Interviewer: We start with an 88-residue minibinder against a bacterial BrnT family toxin.

The target sequence is: MKLEWDAAKAALNLQKHGVAFEDATRVFLDGGRIESYDGREAYGEDRWATIGQVYTAVLYVVYTVRHEDTIRIISARRALSHEQKQYREANA

The starting design is: MSPREVGEKILNEIKDKMREALKEAKERGEPVALLSAKVKDFKAVAILLHAAIAVNVRKNGTKERYVLNIRRLPSGEFKLIKVDKYSN

Backbone model:
Amino acid sequence: MKLEWDAAKAALNLQKHGVAFEDATRVFLDGGRIESYDGREAYGEDRWATIGQVYTAVLYVVYTVRHEDTIRIISARRALSHEQKQYREANA
Amino acid sequence: MSPREVGEKILNEIKDKMREALKEAKERGEPVALLSAKVKDFKAVAILLHAAIAVNVRKNGTKERYVLNIRRLPSGEFKLIKVDKYSN
């Protein structure tokens, strides 16, 4: 499995949300993570979301799957209260 | 077919491949594996980490999407925790 992202978007995401994409990739290592569908990009690319813990924070990480072997990180932020609740309930 | 029935069908079709992917990842010392599979009218991508598995599914030729959240039990069996359907 390969991980990738756009460097300019990673820099903007860090500035806006305080989350580095390097750290966000660790969400896929969380054994309690849950997945959902984030939506369809205007040019036909599906966006998926993972809610998972990285260090002490629960994150909401949006990604696409490319070439059947690559996860491309699109955005990452701290999870909202209802998303944290979903995470806790799935792991109770 | 209900979302749950779709999820159960896909899981049954790919569970042996998922076991193989997890075994191979463990042998290589890799914590996560990615498995892509076709199941009749669906394309599924599994993100595999030990006990936590997510399968992202699209029904070919439609806007229908499913997300399967799965836990792998200590026995090696897969428990389908939740199937969510999305369409527009």

How does it sit on the target?

Designer: It lays a sheet of strands across the toxin. Binder I47 rests against target F28, Y63 and I71, while binder V45 meets target V65. Further along, binder N56, R65 and V67 gather around target W48, and R65 forms a salt bridge with target D46. All structures and outcomes here are computed, with each verdict coming from a model's rating of the predicted interface rather than an experiment.

Interviewer: The first trial puts K82R into the binder. What happens?

Designer: It is predicted to be harmless. Neither lysine nor arginine makes lasting contact with the target from this spot on strand 5. Only improvements are carried forward, so the starting design remains the parent sequence.

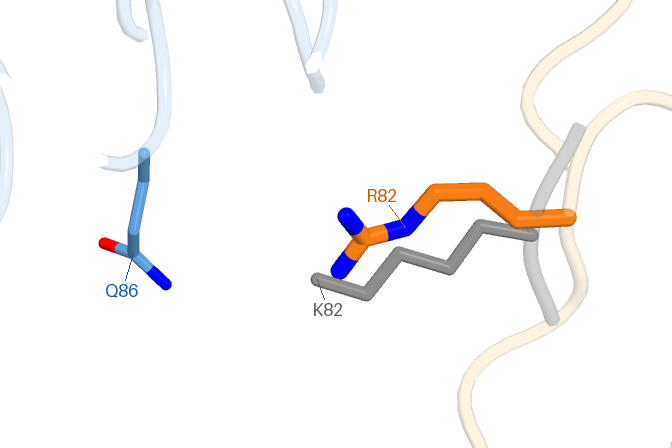
K82R near target Q86, with the old side chain gray, the new one orange and target residues blue. These views use one predicted model apiece and draw its polar contacts as dashes; some don't hold up in repeat predictions, and the text doesn't count them.

Interviewer: What about V45F/Y86P?

Designer: The modelled interaction gets much weaker. The binder has no reliable placement, whereas before, V45 touched target V65 and Y86 lay against target S36 and Y37. Phenylalanine may be too bulky and proline may disrupt strand 5, but this trial cannot separate them.

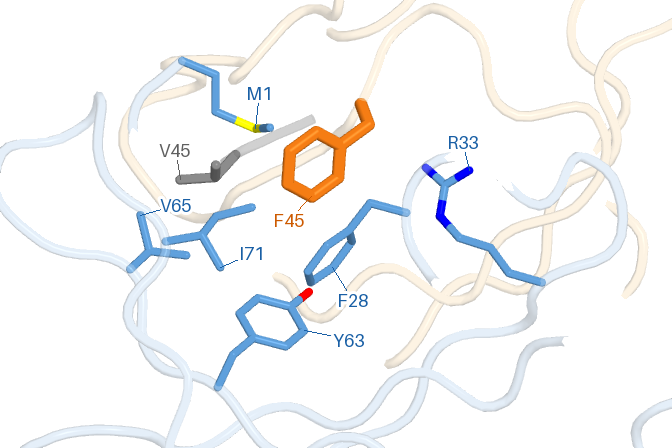
V45F overlaid on the parent's pose, with target F28, Y63, V65 and I71.

Interviewer: And Y86I alone?

Designer: Predicted binding is weaker. Isoleucine still touches target Y37, but loses the hydrogen bond to its backbone and the contact with target S36. Tyrosine's reach and hydroxyl probably suit this spot.

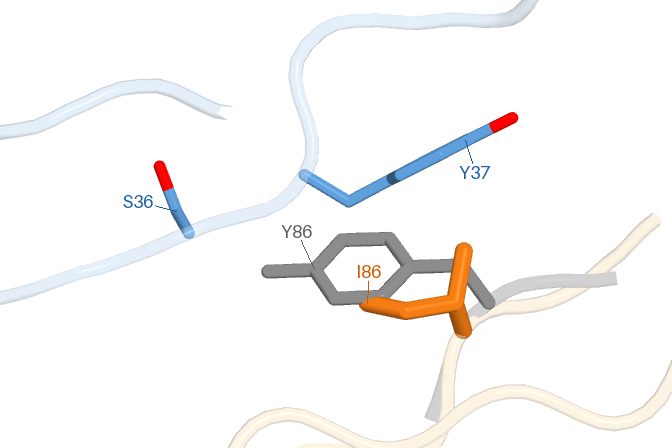
Y86I beside target S36 and Y37.

Interviewer: How does V45N fare?

Designer: It is predicted to be very harmful. The model cannot settle on how the proteins meet. Valine on strand 2 offered target V65 a nonpolar partner, and asparagine is both polar and less suited to a strand, either of which could matter.

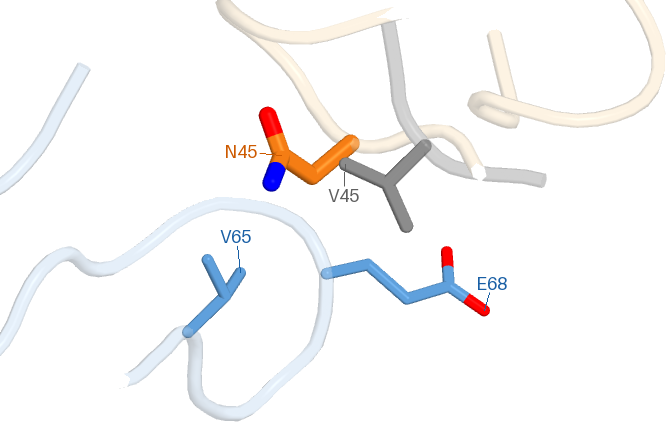
V45N with target V65 and E68.

Interviewer: What does S36Y/R65Q do?

Designer: The predicted effect is negative. The new tyrosine touches target E68, as serine did. Glutamine stays against target Y37 and W48 but loses the salt bridge to D46, and binder Y86 slips off target S36. The missing charge is a plausible cause, though neither mutation is isolated.

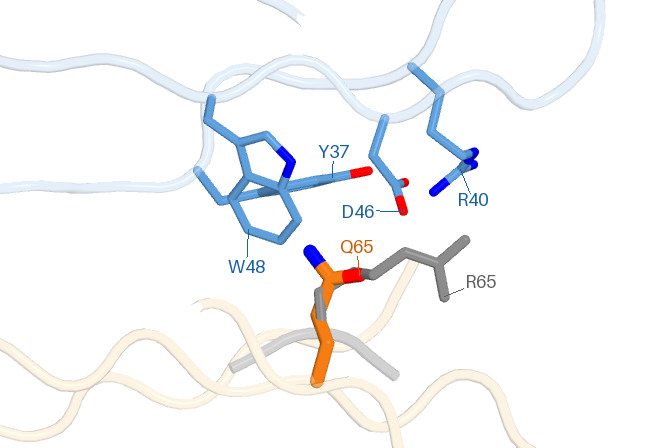
R65Q among target Y37, R40, D46 and W48.

Interviewer: And I53Y?

Designer: The modelled interaction gets weaker. Binder I53, on strand 3, only grazes target R33, yet with tyrosine the binder's placement becomes uncertain. The contacts don't explain this, though the ring might disturb the binder's own packing.

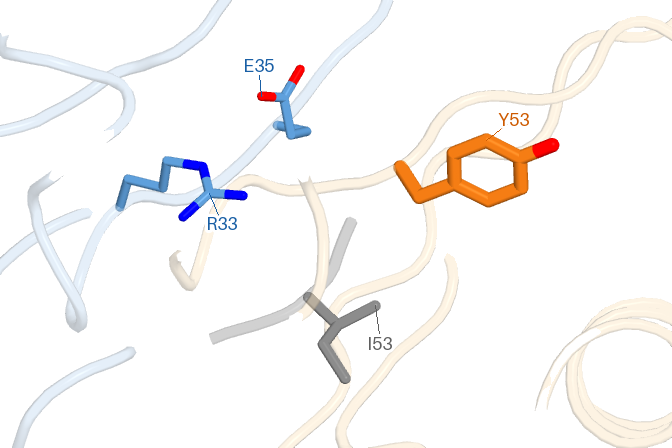
I53Y overlaid on the parent's pose, near target R33 and E35.

Interviewer: What comes of H50P?

Designer: It is predicted to be helpful, and joins the parent sequence. Neither residue holds a contact with the target, so any explanation is indirect. Proline may stiffen the loop between strands 2 and 3, both of which face the toxin.

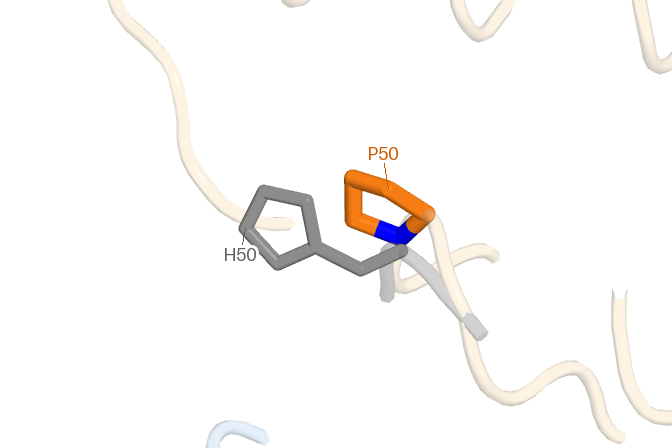
H50P, with no target residue near enough to draw.

Interviewer: How about L34G/I47T?

Designer: Predicted binding is weaker. On strand 1, leucine lay against target M1, D69 and I71, while glycine just brushes M1. Threonine keeps the backbone hydrogen bond to target R33 but gives up F28, Y63 and I71. Other contacts come and go, but the likeliest cost is lost nonpolar packing at either position or both.

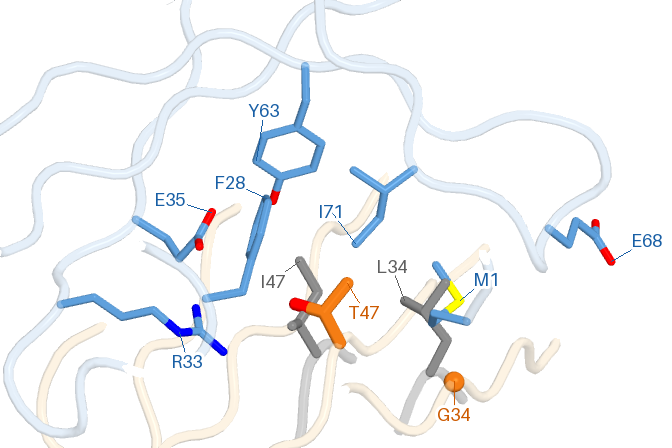
L34G/I47T with target M1, F28, R33, Y63 and I71.

Interviewer: What happens with V67Y?

Designer: The predicted effect is strongly negative. Valine on strand 4 fits against target E35, S36 and W48, and with tyrosine no dependable complex emerges. There may be no room for a ring.

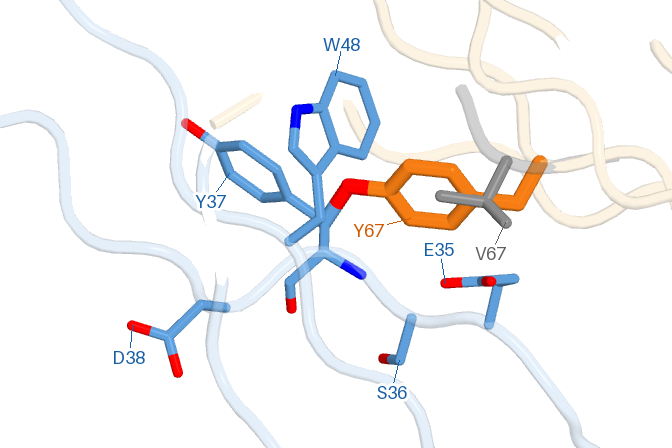
V67Y with target E35, S36, Y37, D38 and W48.

Interviewer: And P31I?

Designer: Predicted binding is about the same, so proline stays. Both residues touch target L29 from a binder loop, suggesting that either nonpolar side chain serves. Contacts gained and lost elsewhere bring no net benefit.

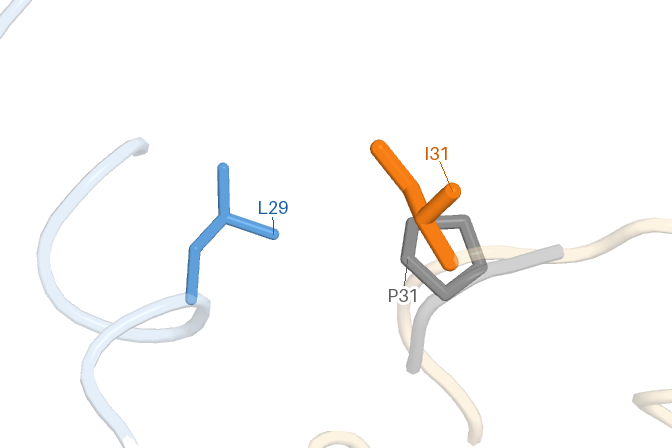
P31I beside target L29.

Interviewer: What about V67H?

Designer: The modelled interaction gets much weaker. Valine's fit against target E35, S36 and W48 again gives way to an uncertain arrangement. Histidine is smaller than tyrosine, so even a modest ring seems to be the wrong shape.

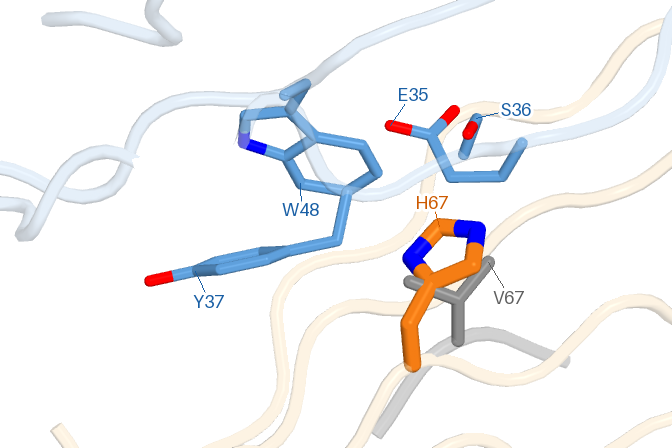
V67H with target E35, S36, Y37 and W48.

Interviewer: How does I47M/K63V do?

Designer: The pair is predicted to be very harmful. The binder shifts, and methionine meets target W48, Y63 and V65, losing F28, I71 and the backbone bond to R33. In a binder loop, K63V removes a positive charge near target R40, which ought to ease repulsion. That casts suspicion on the flexible methionine, without proving it responsible.

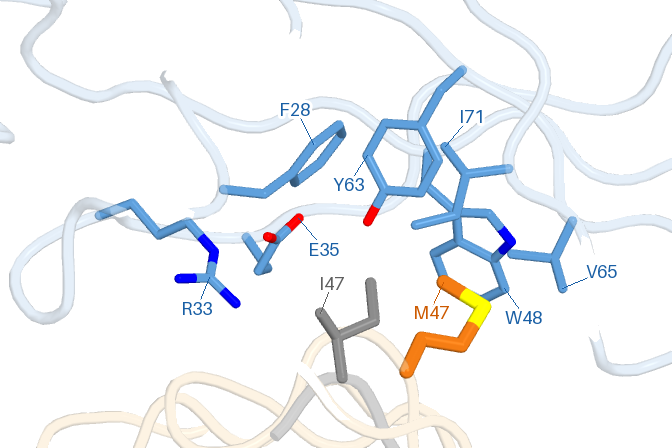
I47M among target F28, R33, W48, Y63, V65 and I71.

Interviewer: What does A52S do?

Designer: Predicted binding is much stronger, and the parent sequence now carries H50P/A52S. Alanine on strand 3 touched target G31 and made a backbone hydrogen bond to R33. That bond no longer appears, but serine keeps the G31 contact and hydrogen-bonds to its backbone. Glycine leaves its backbone accessible, which probably suits a small hydroxyl-bearing partner.

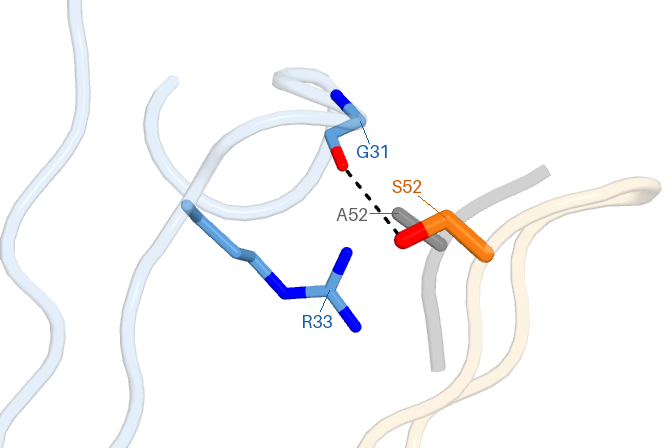
A52S beside target G31 and R33.

Interviewer: And R65K?

Designer: The predicted effect is strongly negative. The contacts don't show why: lysine on strand 4 still meets target Y37 and W48, bridges to D46 and sits near the like-charged R40. Perhaps arginine's flat, broad tip fits the rings and the carboxylate better. Charge alone appears insufficient.

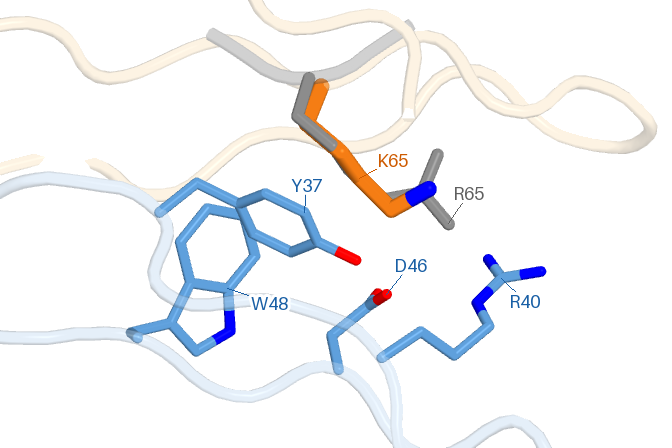
R65K among target Y37, R40, D46 and W48.

Interviewer: What comes of S52Q/N56Y?

Designer: The modelled interaction gets much weaker. Glutamine touches target G31 but loses the hydrogen bond. Tyrosine, also on strand 3, keeps asparagine's contact with target W48 and its bond to Y63, and adds packing against E35 and Y63. The lost bond may be the cost, or the ring may crowd the site.

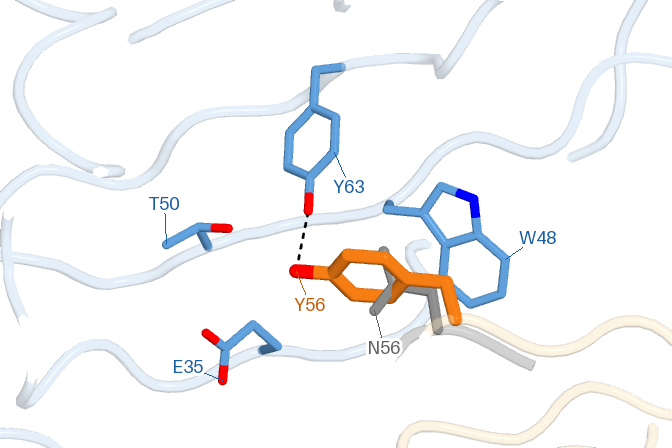
N56Y with target E35, W48, T50 and Y63.

Interviewer: How about I47Q?

Designer: Predicted binding is much weaker. The binder no longer finds a convincing position. Isoleucine sat against target F28, Y63 and I71, and burying a polar amide in that oily patch is probably costly.

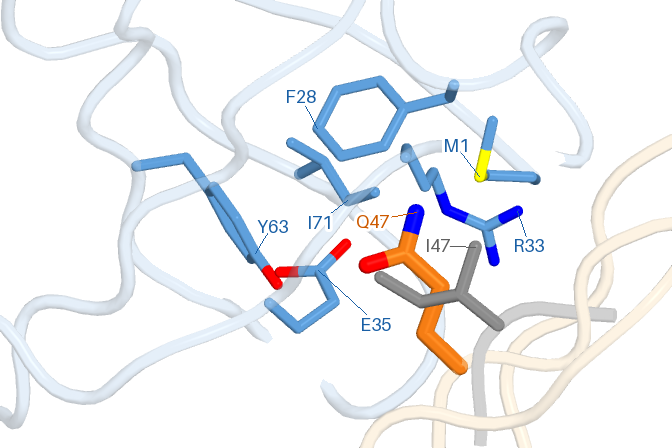
I47Q overlaid on the parent's pose, with target F28, R33, Y63 and I71.

Interviewer: What happens with A54T/N69K?

Designer: The predicted effect is positive, and both mutations enter the parent sequence. Threonine on strand 3 keeps alanine's contact with target E35 and adds a hydrogen bond to target R33, which binder I47 now also leans against. Binder N69 had no lasting contact in the parent sequence, and lysine only grazes target A90. The new bond is an appealing explanation, but the gain belongs to the pair.

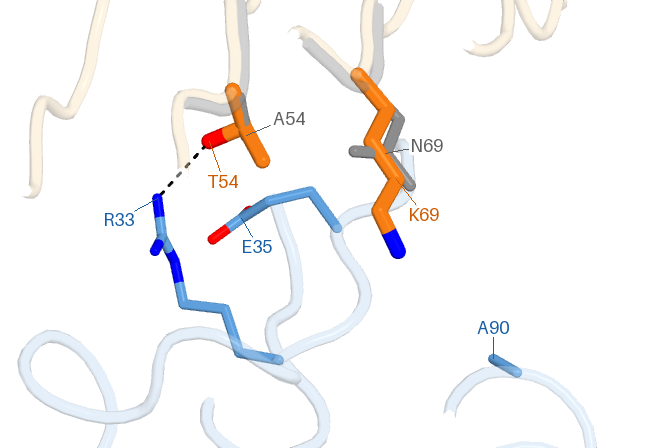
A54T/N69K with target R33, E35 and A90.

Interviewer: And G61N/V67T?

Designer: The pair is predicted to be harmless, and is not kept. Binder position 61, in a loop, makes no regular contact either way. Threonine meets target E35, S36 and W48 just as valine did, although binder I47 loses its packing against target R33. Given the ring trials, compact shape seems to matter more at 67 than strict hydrophobicity.

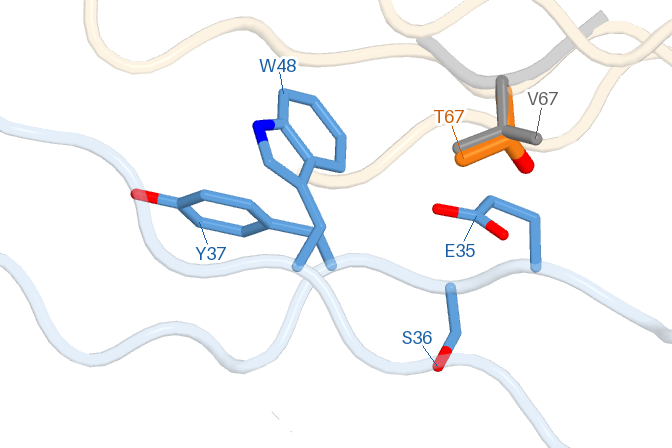
V67T with target E35, S36, Y37 and W48.

Interviewer: What does S36G do?

Designer: It is predicted to be very harmful. Binder S36 touched target E68 and hydrogen-bonded to its backbone, and with glycine the complex is poorly defined. Removing the side chain may cost that anchor, loosen strand 1, or both.

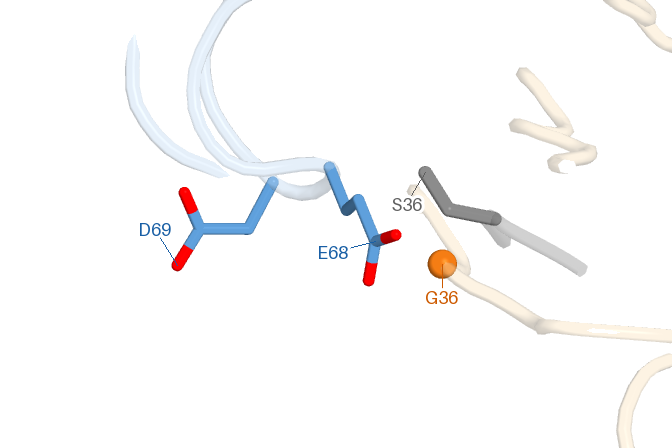
S36G beside target E68 and D69.

Interviewer: Which design comes out best overall?

Designer: The one carrying H50P/A52S/A54T/N69K. Its interface is modelled with confidence, and its predicted binding is much stronger than the starting design's.

Its sequence is: MSPREVGEKILNEIKDKMREALKEAKERGEPVALLSAKVKDFKAVAILLPASITVNVRKNGTKERYVLKIRRLPSGEFKLIKVDKYSN

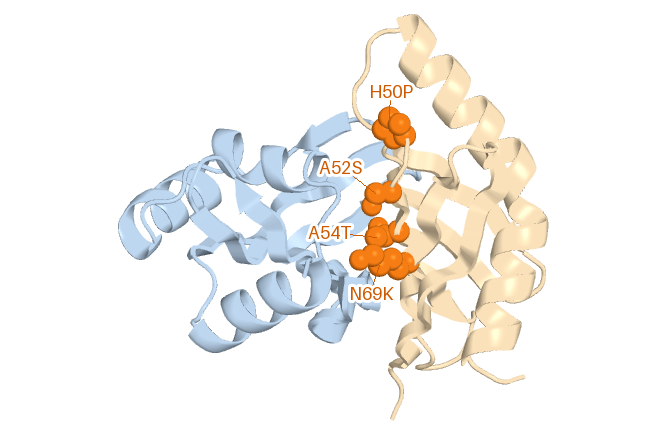
The final complex, with the target pale blue, the binder pale orange and the side chains of H50P/A52S/A54T/N69K as orange spheres.

Interviewer: So what does this target want from a binder?

Designer: The predictions favor branched nonpolar side chains on the target's hydrophobic patch: binder I47 against target F28, Y63 and I71, binder V45 against target V65, and binder L34 against target M1 and I71. Around target W48, they favor a compact valine or threonine at binder position 67 and specifically arginine at 65, paired with target D46. Binder N56 links to target Y63, and tyrosine at 86 covers target S36 and Y37.

Small hydroxyl side chains suit the polar contacts: binder S52 and S36 bond to the backbones of target G31 and E68, and binder T54, which arrives together with K69, bonds to target R33. Proline is favored in the binder loop at 50.

The predictions argue against rings at binder positions 67 and 53, polar amides at 45 and 47, glycine at 36, and trading away the tyrosine at 86. Even lysine for arginine at 65, which keeps the charge and the contacts, is predicted to weaken binding greatly.